Nanobody designs against a phasin domain-containing protein

The starting design is a 123-residue nanobody that sits against the helices of a phasin domain-containing protein from Sorangium cellulosum. All structures and binding outcomes here come from computation, and none has been measured.

Target sequence: MTDRVSSTGRAALRESLLQFSAFADALESRSMREAIDACITVLDAPGPLDKRDLAPWLKVVHERAADVFRRGIRQTTGVLRQQMMHGLKQAEEDAVWMQQAIDALSRDRAN

Starting nanobody: EVQLLESGGGEVQPGGSLRLSCAASGFRISTSNMSWYRQAPGKQREWVSTIFFNGDTVYAESVKGRFTISRDNAKNTLYLQMSSLRAEDTAVYYCAKINGFFFRLLFDNVIYWGQGTLVTVKP

The predicted pose of the binder on its target:
């Protein structure tokens, strides 16, 4: 487990966050958009990137995405609602996994 | 058992086109986030494109406008349509199933890889 963000992971994440900016805007979630903008600011900083600098912002993005999916589930039906339910499950699972990863990275440093 | 089987690679002239396929089994691509990666000889593996469960797509800058990721949920098959091919696109192309959204991409958490299909763009 390295604490550096790989170059391919950095590129994939940046493009994914830009796509989800459009999603946040379409669903009128300023809080999700703000969290995404913070992540992009960190991603665009020069030099190597430590996962610890980015992970807390990504956790916020997942939490805000979960809120958006919950709202969408109440407002949609059919296939779109099923996609929102799946998105919520993914966002919640990622937030839990991410907290565990953050905790592990912190313990490695303290030792 | 999860399997990802790529096909459609081959030799092509510069400016040519190829369509890669990835037949998935053991899971439904319709509820998954799926990616293409590539690895040129002597180089590190490079992310190419992702299609999310909701159908949204993203591309690496080097392939935007030339490559199109898509899927056929009924056939449980992922595609990469490549056009305007260049020598630098020569690589083994891998289909991948990804965990989660943004965070797991940070950790390069590919759950499953295919075996790869070779694309050679002749000089």
């Amino acid at each position: 487990m390295t604490d550096r963000v790989s170059s391919t992971g950095r590129a994939a994440l940046r493009e994914s966050l830009l796509q989800f900016s459009a999603f946040a805007d379409a669903l009128e979630s300023r809080s999700m958009r703000e969290a995404i903008d913070a992540c992009i600011t960190v991603l665009d900083a020069p030099g190597p990137l430590d996962k610890r600098d980015l992970a807390p912002w990504l956790k916020v993005v997942h939490e805000r995405a979960a809120d958006v999916f919950r709202r969408g589930i109440r407002q949609t039906t059919g296939v779109l609602r099923q996609q929102m339910m799946h998105g919520l499950k993914q966002a919640e699972e990622d937030a839990v996994w991410m907290q565990q990863a953050i905790d592990a990275l912190s313990r490695d440093r303290a030792n | 058992e999860v399997q990802l089987l790529e096909s459609g690679g081959g030799e092509v002239q510069p400016g040519g086109s190829l369509r890669l396929s990835c037949a998935a089994s053991g899971f439904r691509i319709s509820t998954s986030n799926m990616s293409w990666y590539r690895q040129a000889p002597g180089k590190q593996r490079e992310w190419v494109s992702t299609i999310f469960f909701n159908g949204d797509t993203v591309y690496a800058e080097s392939v935007k406008g030339r490559f199109t990721i898509s899927r056929d949920n009924a056939k449980n098959t992922l595609y990469l349509q490549m056009s305007s091919l260049r020598a630098e696109d020569t690589a083994v192309y891998y289909c991948a199933k990804i965990n989660g959204f943004f965070f797991r991409l940070l950790f390069d958490n590919v759950i499953y890889w295919g075996q790869g299909t070779l694309v050679t763009v002749k000089p």

The binder's CDR3 lays a largely hydrophobic stretch, F101 to F107, across the helices, with R104 forming a salt bridge to target D94. CDR1 meets target H86 and Q90, while CDR2 reaches both that helix and the one carrying target Q19 and F20. In the framework, W47 rests against target A11, A12 and E15, and K64 pairs with that same glutamate.

Each mutant is built on and compared with the template, the best design so far, which at first is the starting design. All changes are in the binder.

Mutant 1. G100->N/F102->V/L106->E alters CDR3, where G100 grazes target D94, F102 lies against target L13, S16, L17 and F20, and L106 sits among target V5, L13, L54 and L58. The predicted loss is large. The mutant has no reliable placement, so its contacts are unknown, but a carboxylate among aliphatic side chains is a likely cost, as is shrinking F102.

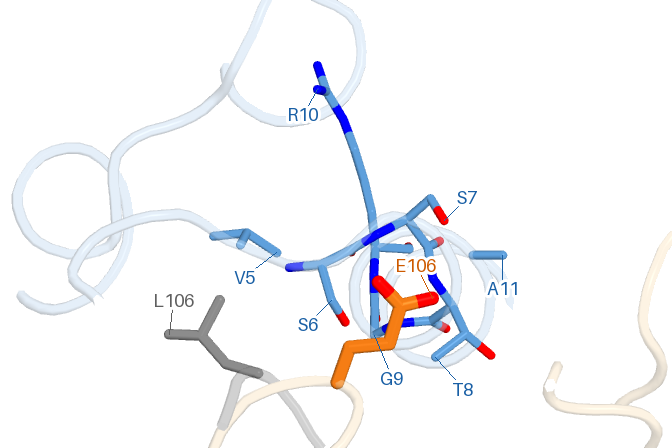
L106->E overlaid on the template's pose near target V5 to A11, with the old side chain gray, the new one orange and target residues blue. The close-ups each come from a single predicted structure, whose polar contacts are dashed; the discussion ignores those that don't recur across predictions.

Mutant 2. Y59->R/F102->M/F107->I replaces a tyrosine that just reaches target E15, the ring beside target L17 and F20, and the ring against target K51, W97 and A101. It comes out behind in the prediction, with its position uncertain. Methionine and isoleucine are both nonpolar, so ring shape may matter as well as hydrophobicity, though the arginine could also be responsible.

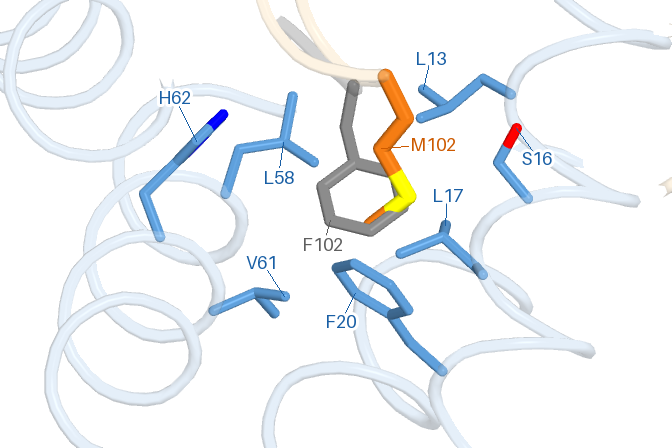
F102->M with target L13, S16, L17, F20 and H62.

Mutant 3. V58->I/D108->R enlarges a CDR2 valine resting on target E15 and Q19, and reverses the charge of a CDR3 residue with no lasting target contact. The modelled interface deteriorates sharply, and no dependable arrangement emerges. The template's contacts do not explain so large an effect.

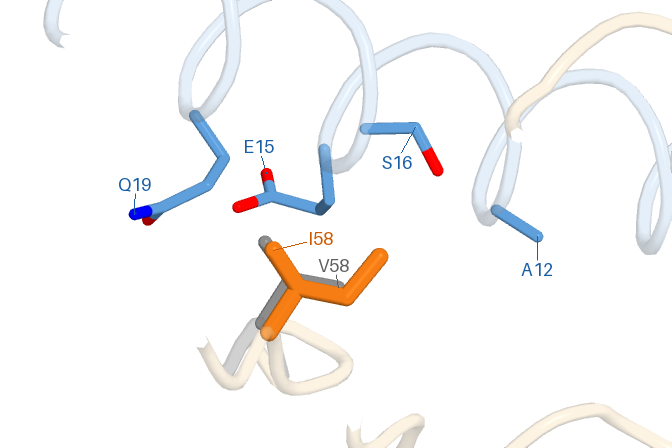
V58->I with target A12, E15, S16 and Q19.

Mutant 4. N33->Q/F103->R lengthens the amide that hydrogen-bonds to target Q90 and replaces the ring touching target L58 and H62. A large predicted loss follows, and the mutant cannot be placed with confidence. Arginine may be too long and too charged for the space beside target L58, and glutamine may overshoot its partner.

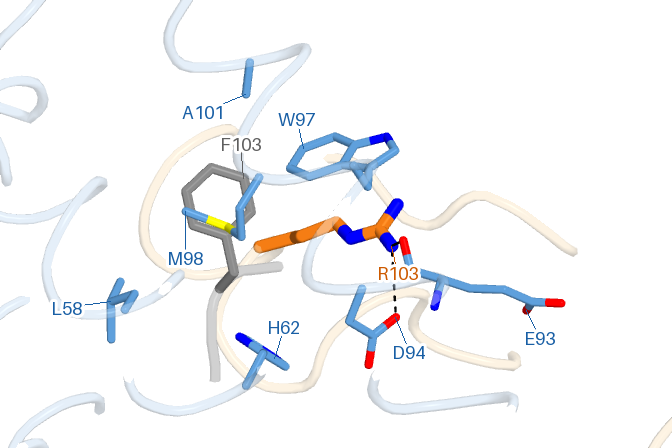
F103->R with target L58, H62, D94, W97 and M98.

Mutant 5. F101->N/D108->H changes a residue that contacts target F20, F69, G87 and Q90 and hydrogen-bonds through its backbone to target D94, along with the unengaged D108. The mutant comes out far behind in the prediction. Its geometry is unresolved, but a small polar amide probably cannot fill the space between helices as the ring does.

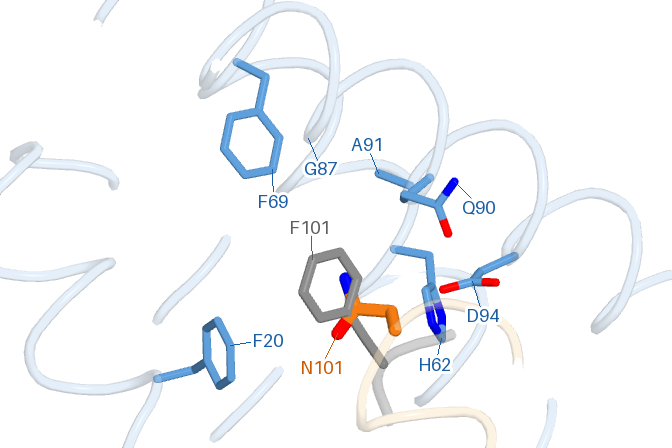
F101->N with target F20, F69, G87, Q90 and D94.

Mutant 6. F53->P/R104->D replaces the CDR2 ring lying along target Q83, H86 and G87, and the arginine that pairs with target D94 and leans on target W97. The modelled interface deteriorates greatly, leaving no trustworthy pose. Aspartate would turn a salt bridge into a meeting of like charges, while proline removes a ring and may distort CDR2.

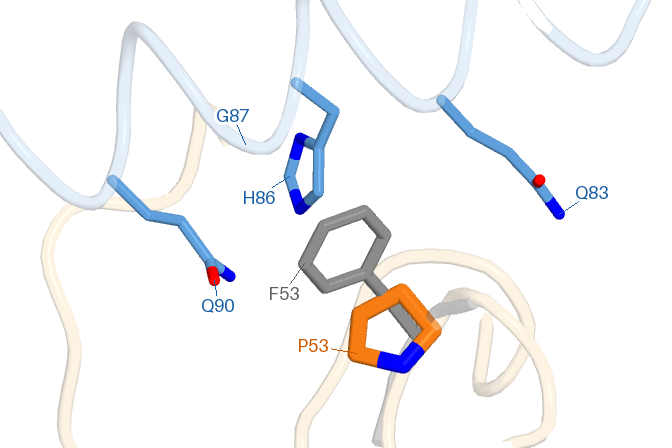
F53->P overlaid on the template's pose, with target Q83, H86, G87 and Q90.

Mutant 7. V58->L/F107->P changes the valine beside target E15 and Q19 and the phenylalanine against target K51, W97 and A101. The result is a predicted loss, with no new contacts that can be assigned. Proline would cover less of target W97 and constrain the loop, although its effect cannot be separated from the leucine's.

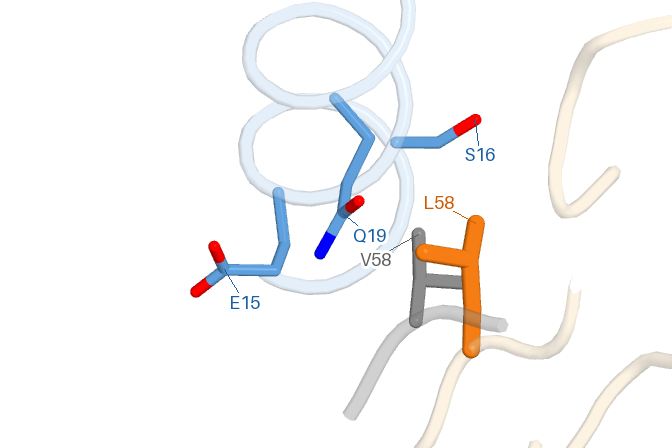
V58->L with target E15, S16 and Q19.

Mutant 8. V58->S/L105->Y puts a small polar residue where valine meets target E15 and Q19, and a large ring where leucine meets target A12. In the prediction it falls far behind the template and finds no settled position. Tyrosine may crowd the helix face, and serine may give up useful nonpolar contact.

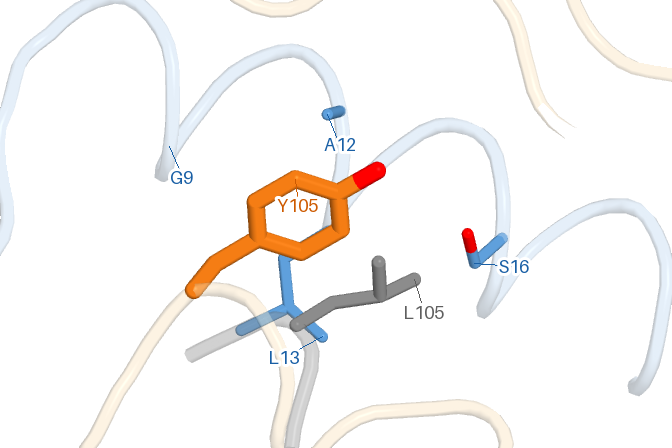
Binder L105->Y with target G9, A12, L13 and S16.

Mutant 9. F101->L/L105->G trims the ring between target F20, F69, G87 and Q90 and removes the side chain on target A12. This brings a large predicted loss and an uncertain pose. Both changes reduce hydrophobic surface, and glycine may also loosen CDR3.

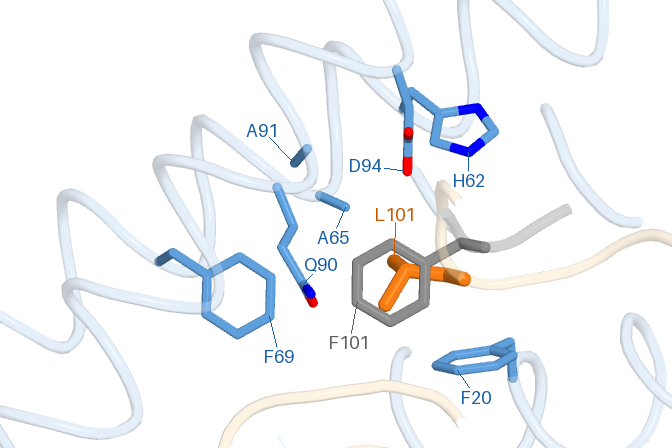
F101->L with target F20, H62, F69, Q90 and D94.

Mutant 10. V58->S/F103->T places hydroxyl side chains where valine touches target E15 and Q19 and phenylalanine touches target L58 and H62. The modelled interface deteriorates markedly, and its contacts cannot be read. V58->S, shared with mutant 8, is a plausible cause, but the branched threonine might also fit poorly.

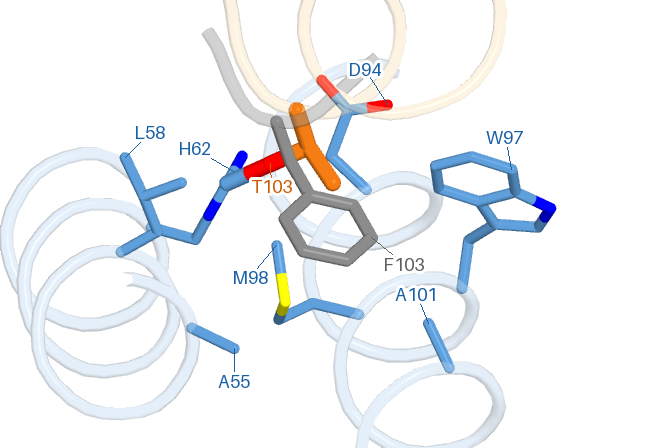
F103->T with target L58, H62, D94, W97 and M98.

Mutant 11. N54->S/L106->Y/N109->M changes an asparagine brushing target Q83, the leucine among target V5, L13, L54 and L58, and an asparagine against target W97. It comes out far behind in the prediction, without a clear placement. The aliphatic cluster may lack room for tyrosine, though the other changes could contribute.

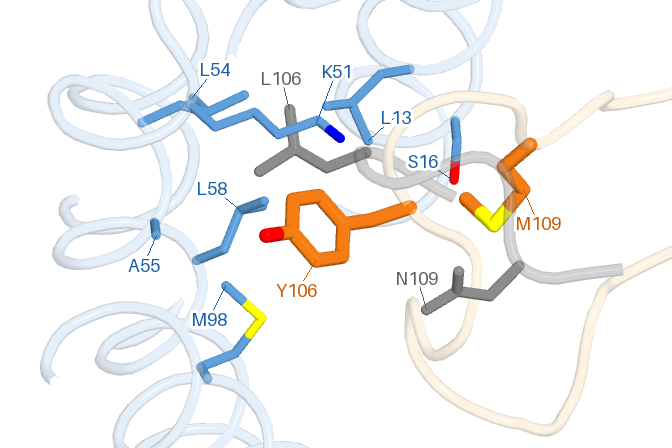
L106->Y/N109->M with target L13, K51, L54, L58 and M98.

Mutant 12. T31->P/F53->R alters the threonine touching target H86 and the ring along target Q83, H86 and G87. The prediction shows a large loss and no well-defined complex. Proline may bend CDR1 unfavorably, and a flexible, charged arginine probably covers the flat surface at target G87 less well than a ring.

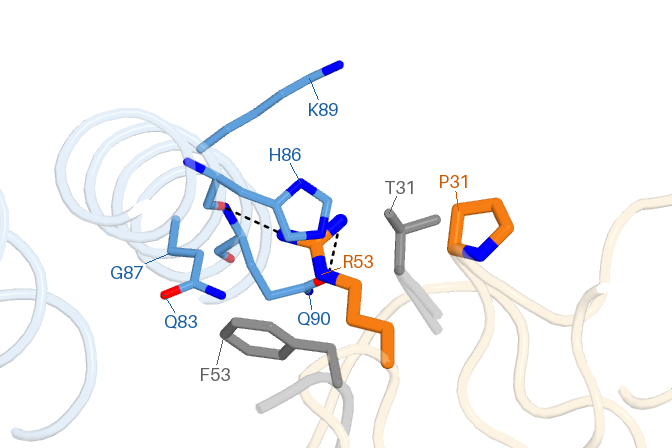
T31->P/F53->R with target Q83, H86, G87, K89 and Q90.

Mutant 13. F103->D/L105->Y/N109->Y replaces the ring at target L58 and H62, the leucine at target A12 and the asparagine at target W97. The modelled interface deteriorates severely, with no reliable pose to inspect. Aspartate would bring negative charge near target D94, and the tyrosines may add more bulk than the site accepts.

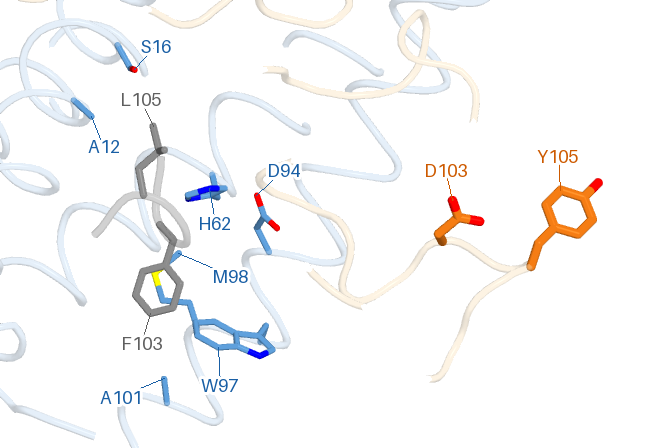
F103->D/L105->Y overlaid on the template's pose, with target A12, S16, H62, D94 and W97.

Mutant 14. T31->I/F103->S makes the residue against target H86 more hydrophobic and the one against target L58 and H62 small and polar. The predicted gain is large, and this mutant becomes the template. I31 still touches target H86 and adds a backbone hydrogen bond to it. S103 contacts target L58, H62 and M98 and hydrogen-bonds to that histidine, which binder F101 now also reaches. Serine may offer the histidine a polar partner while letting CDR3 settle closer, but neither change is tested alone.

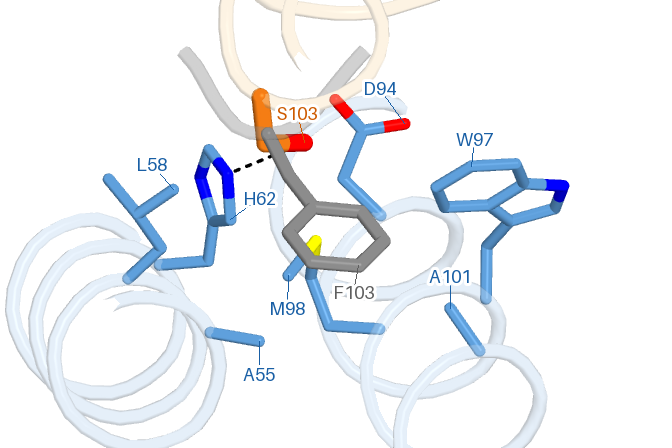
F103->S with target L58, H62, D94, W97 and M98.

Mutant 15. T57->N/S103->R changes a threonine at the fringe of target Q19 and the serine that contacts target L58 and M98 and hydrogen-bonds to target H62. Against the new template it comes out far behind in the prediction, and neither change is kept. The pose is uncertain, but as in mutant 4, arginine at 103 may be too large, and here it also replaces a hydrogen-bonding hydroxyl.

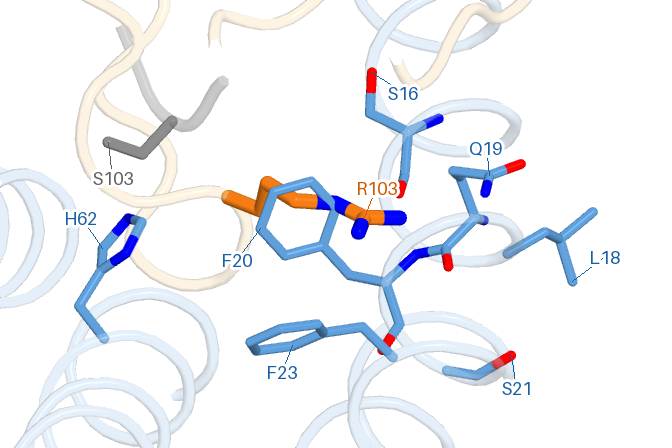
S103->R overlaid on the template's pose, with target S16, Q19, F20, F23 and H62.

Mutant 16. R28->T/F52->Y/D56->S changes an arginine with no steady partner, a ring against target S16 and F20, and an aspartate hydrogen-bonded to target Q19. The modelled interface improves greatly, and all three changes are kept. Y52 retains the ring contacts and adds a hydrogen bond to target S16, S56 preserves the bond to target Q19, and T28 remains unengaged. Elsewhere, S103 gains a hydrogen bond to target D94, D108 gains one to target S6, and L106 reaches target A55, while F101 loses target F69 and A91 and F102 loses target L13. The tyrosine hydroxyl is a plausible contributor, but so are the other changes and the shift in CDR3.

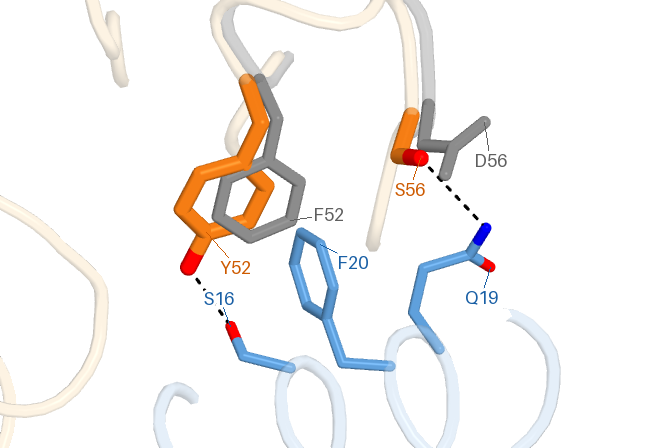
F52->Y/D56->S with target S16, Q19 and F20.

The best design overall is mutant 16, carrying R28->T/T31->I/F52->Y/D56->S/F103->S relative to the start. It comes out far ahead of the starting design in the prediction, and its interface is modelled with confidence.

Final nanobody: EVQLLESGGGEVQPGGSLRLSCAASGFTISISNMSWYRQAPGKQREWVSTIYFNGSTVYAESVKGRFTISRDNAKNTLYLQMSSLRAEDTAVYYCAKINGFFSRLLFDNVIYWGQGTLVTVKP

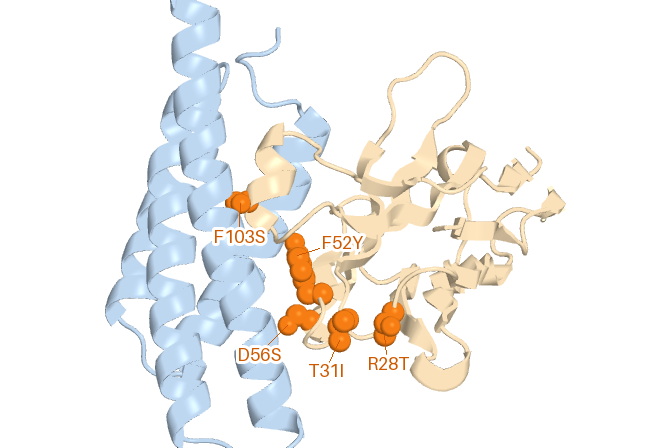
The final complex, with the target pale blue, the binder pale orange and side chains that differ from the start as orange spheres.

The predictions favor a hydrophobic CDR3 supported by well-placed hydrogen bonds, though every mutant combines changes, so preferences at single positions are inferences. The main nonpolar contacts come from F101 and F102 around target F20, L106 in the cluster of target L13, L54 and L58, and F107 against target W97. The favored designs also keep F53 over target G87, valine at binder position 58 and leucine at binder position 105. R104 supplies a positive charge for target D94, N33 an amide for target Q90, and framework W47 and K64 hold the region around target E15.

The best predicted interface adds a small hydroxyl side chain at 103 near target H62 and D94, isoleucine at 31, a tyrosine at 52 that reaches target S16, and a short hydrogen-bonding residue at 56. The predictions argue against shrinking the rings at 101, 102 and 107, placing charge at 53, 103 or 106, and reversing the charge at 104. Tyrosine at 105 or 106 and proline at the loop contacts 31, 53 and 107 likewise appear only in mutants with predicted losses.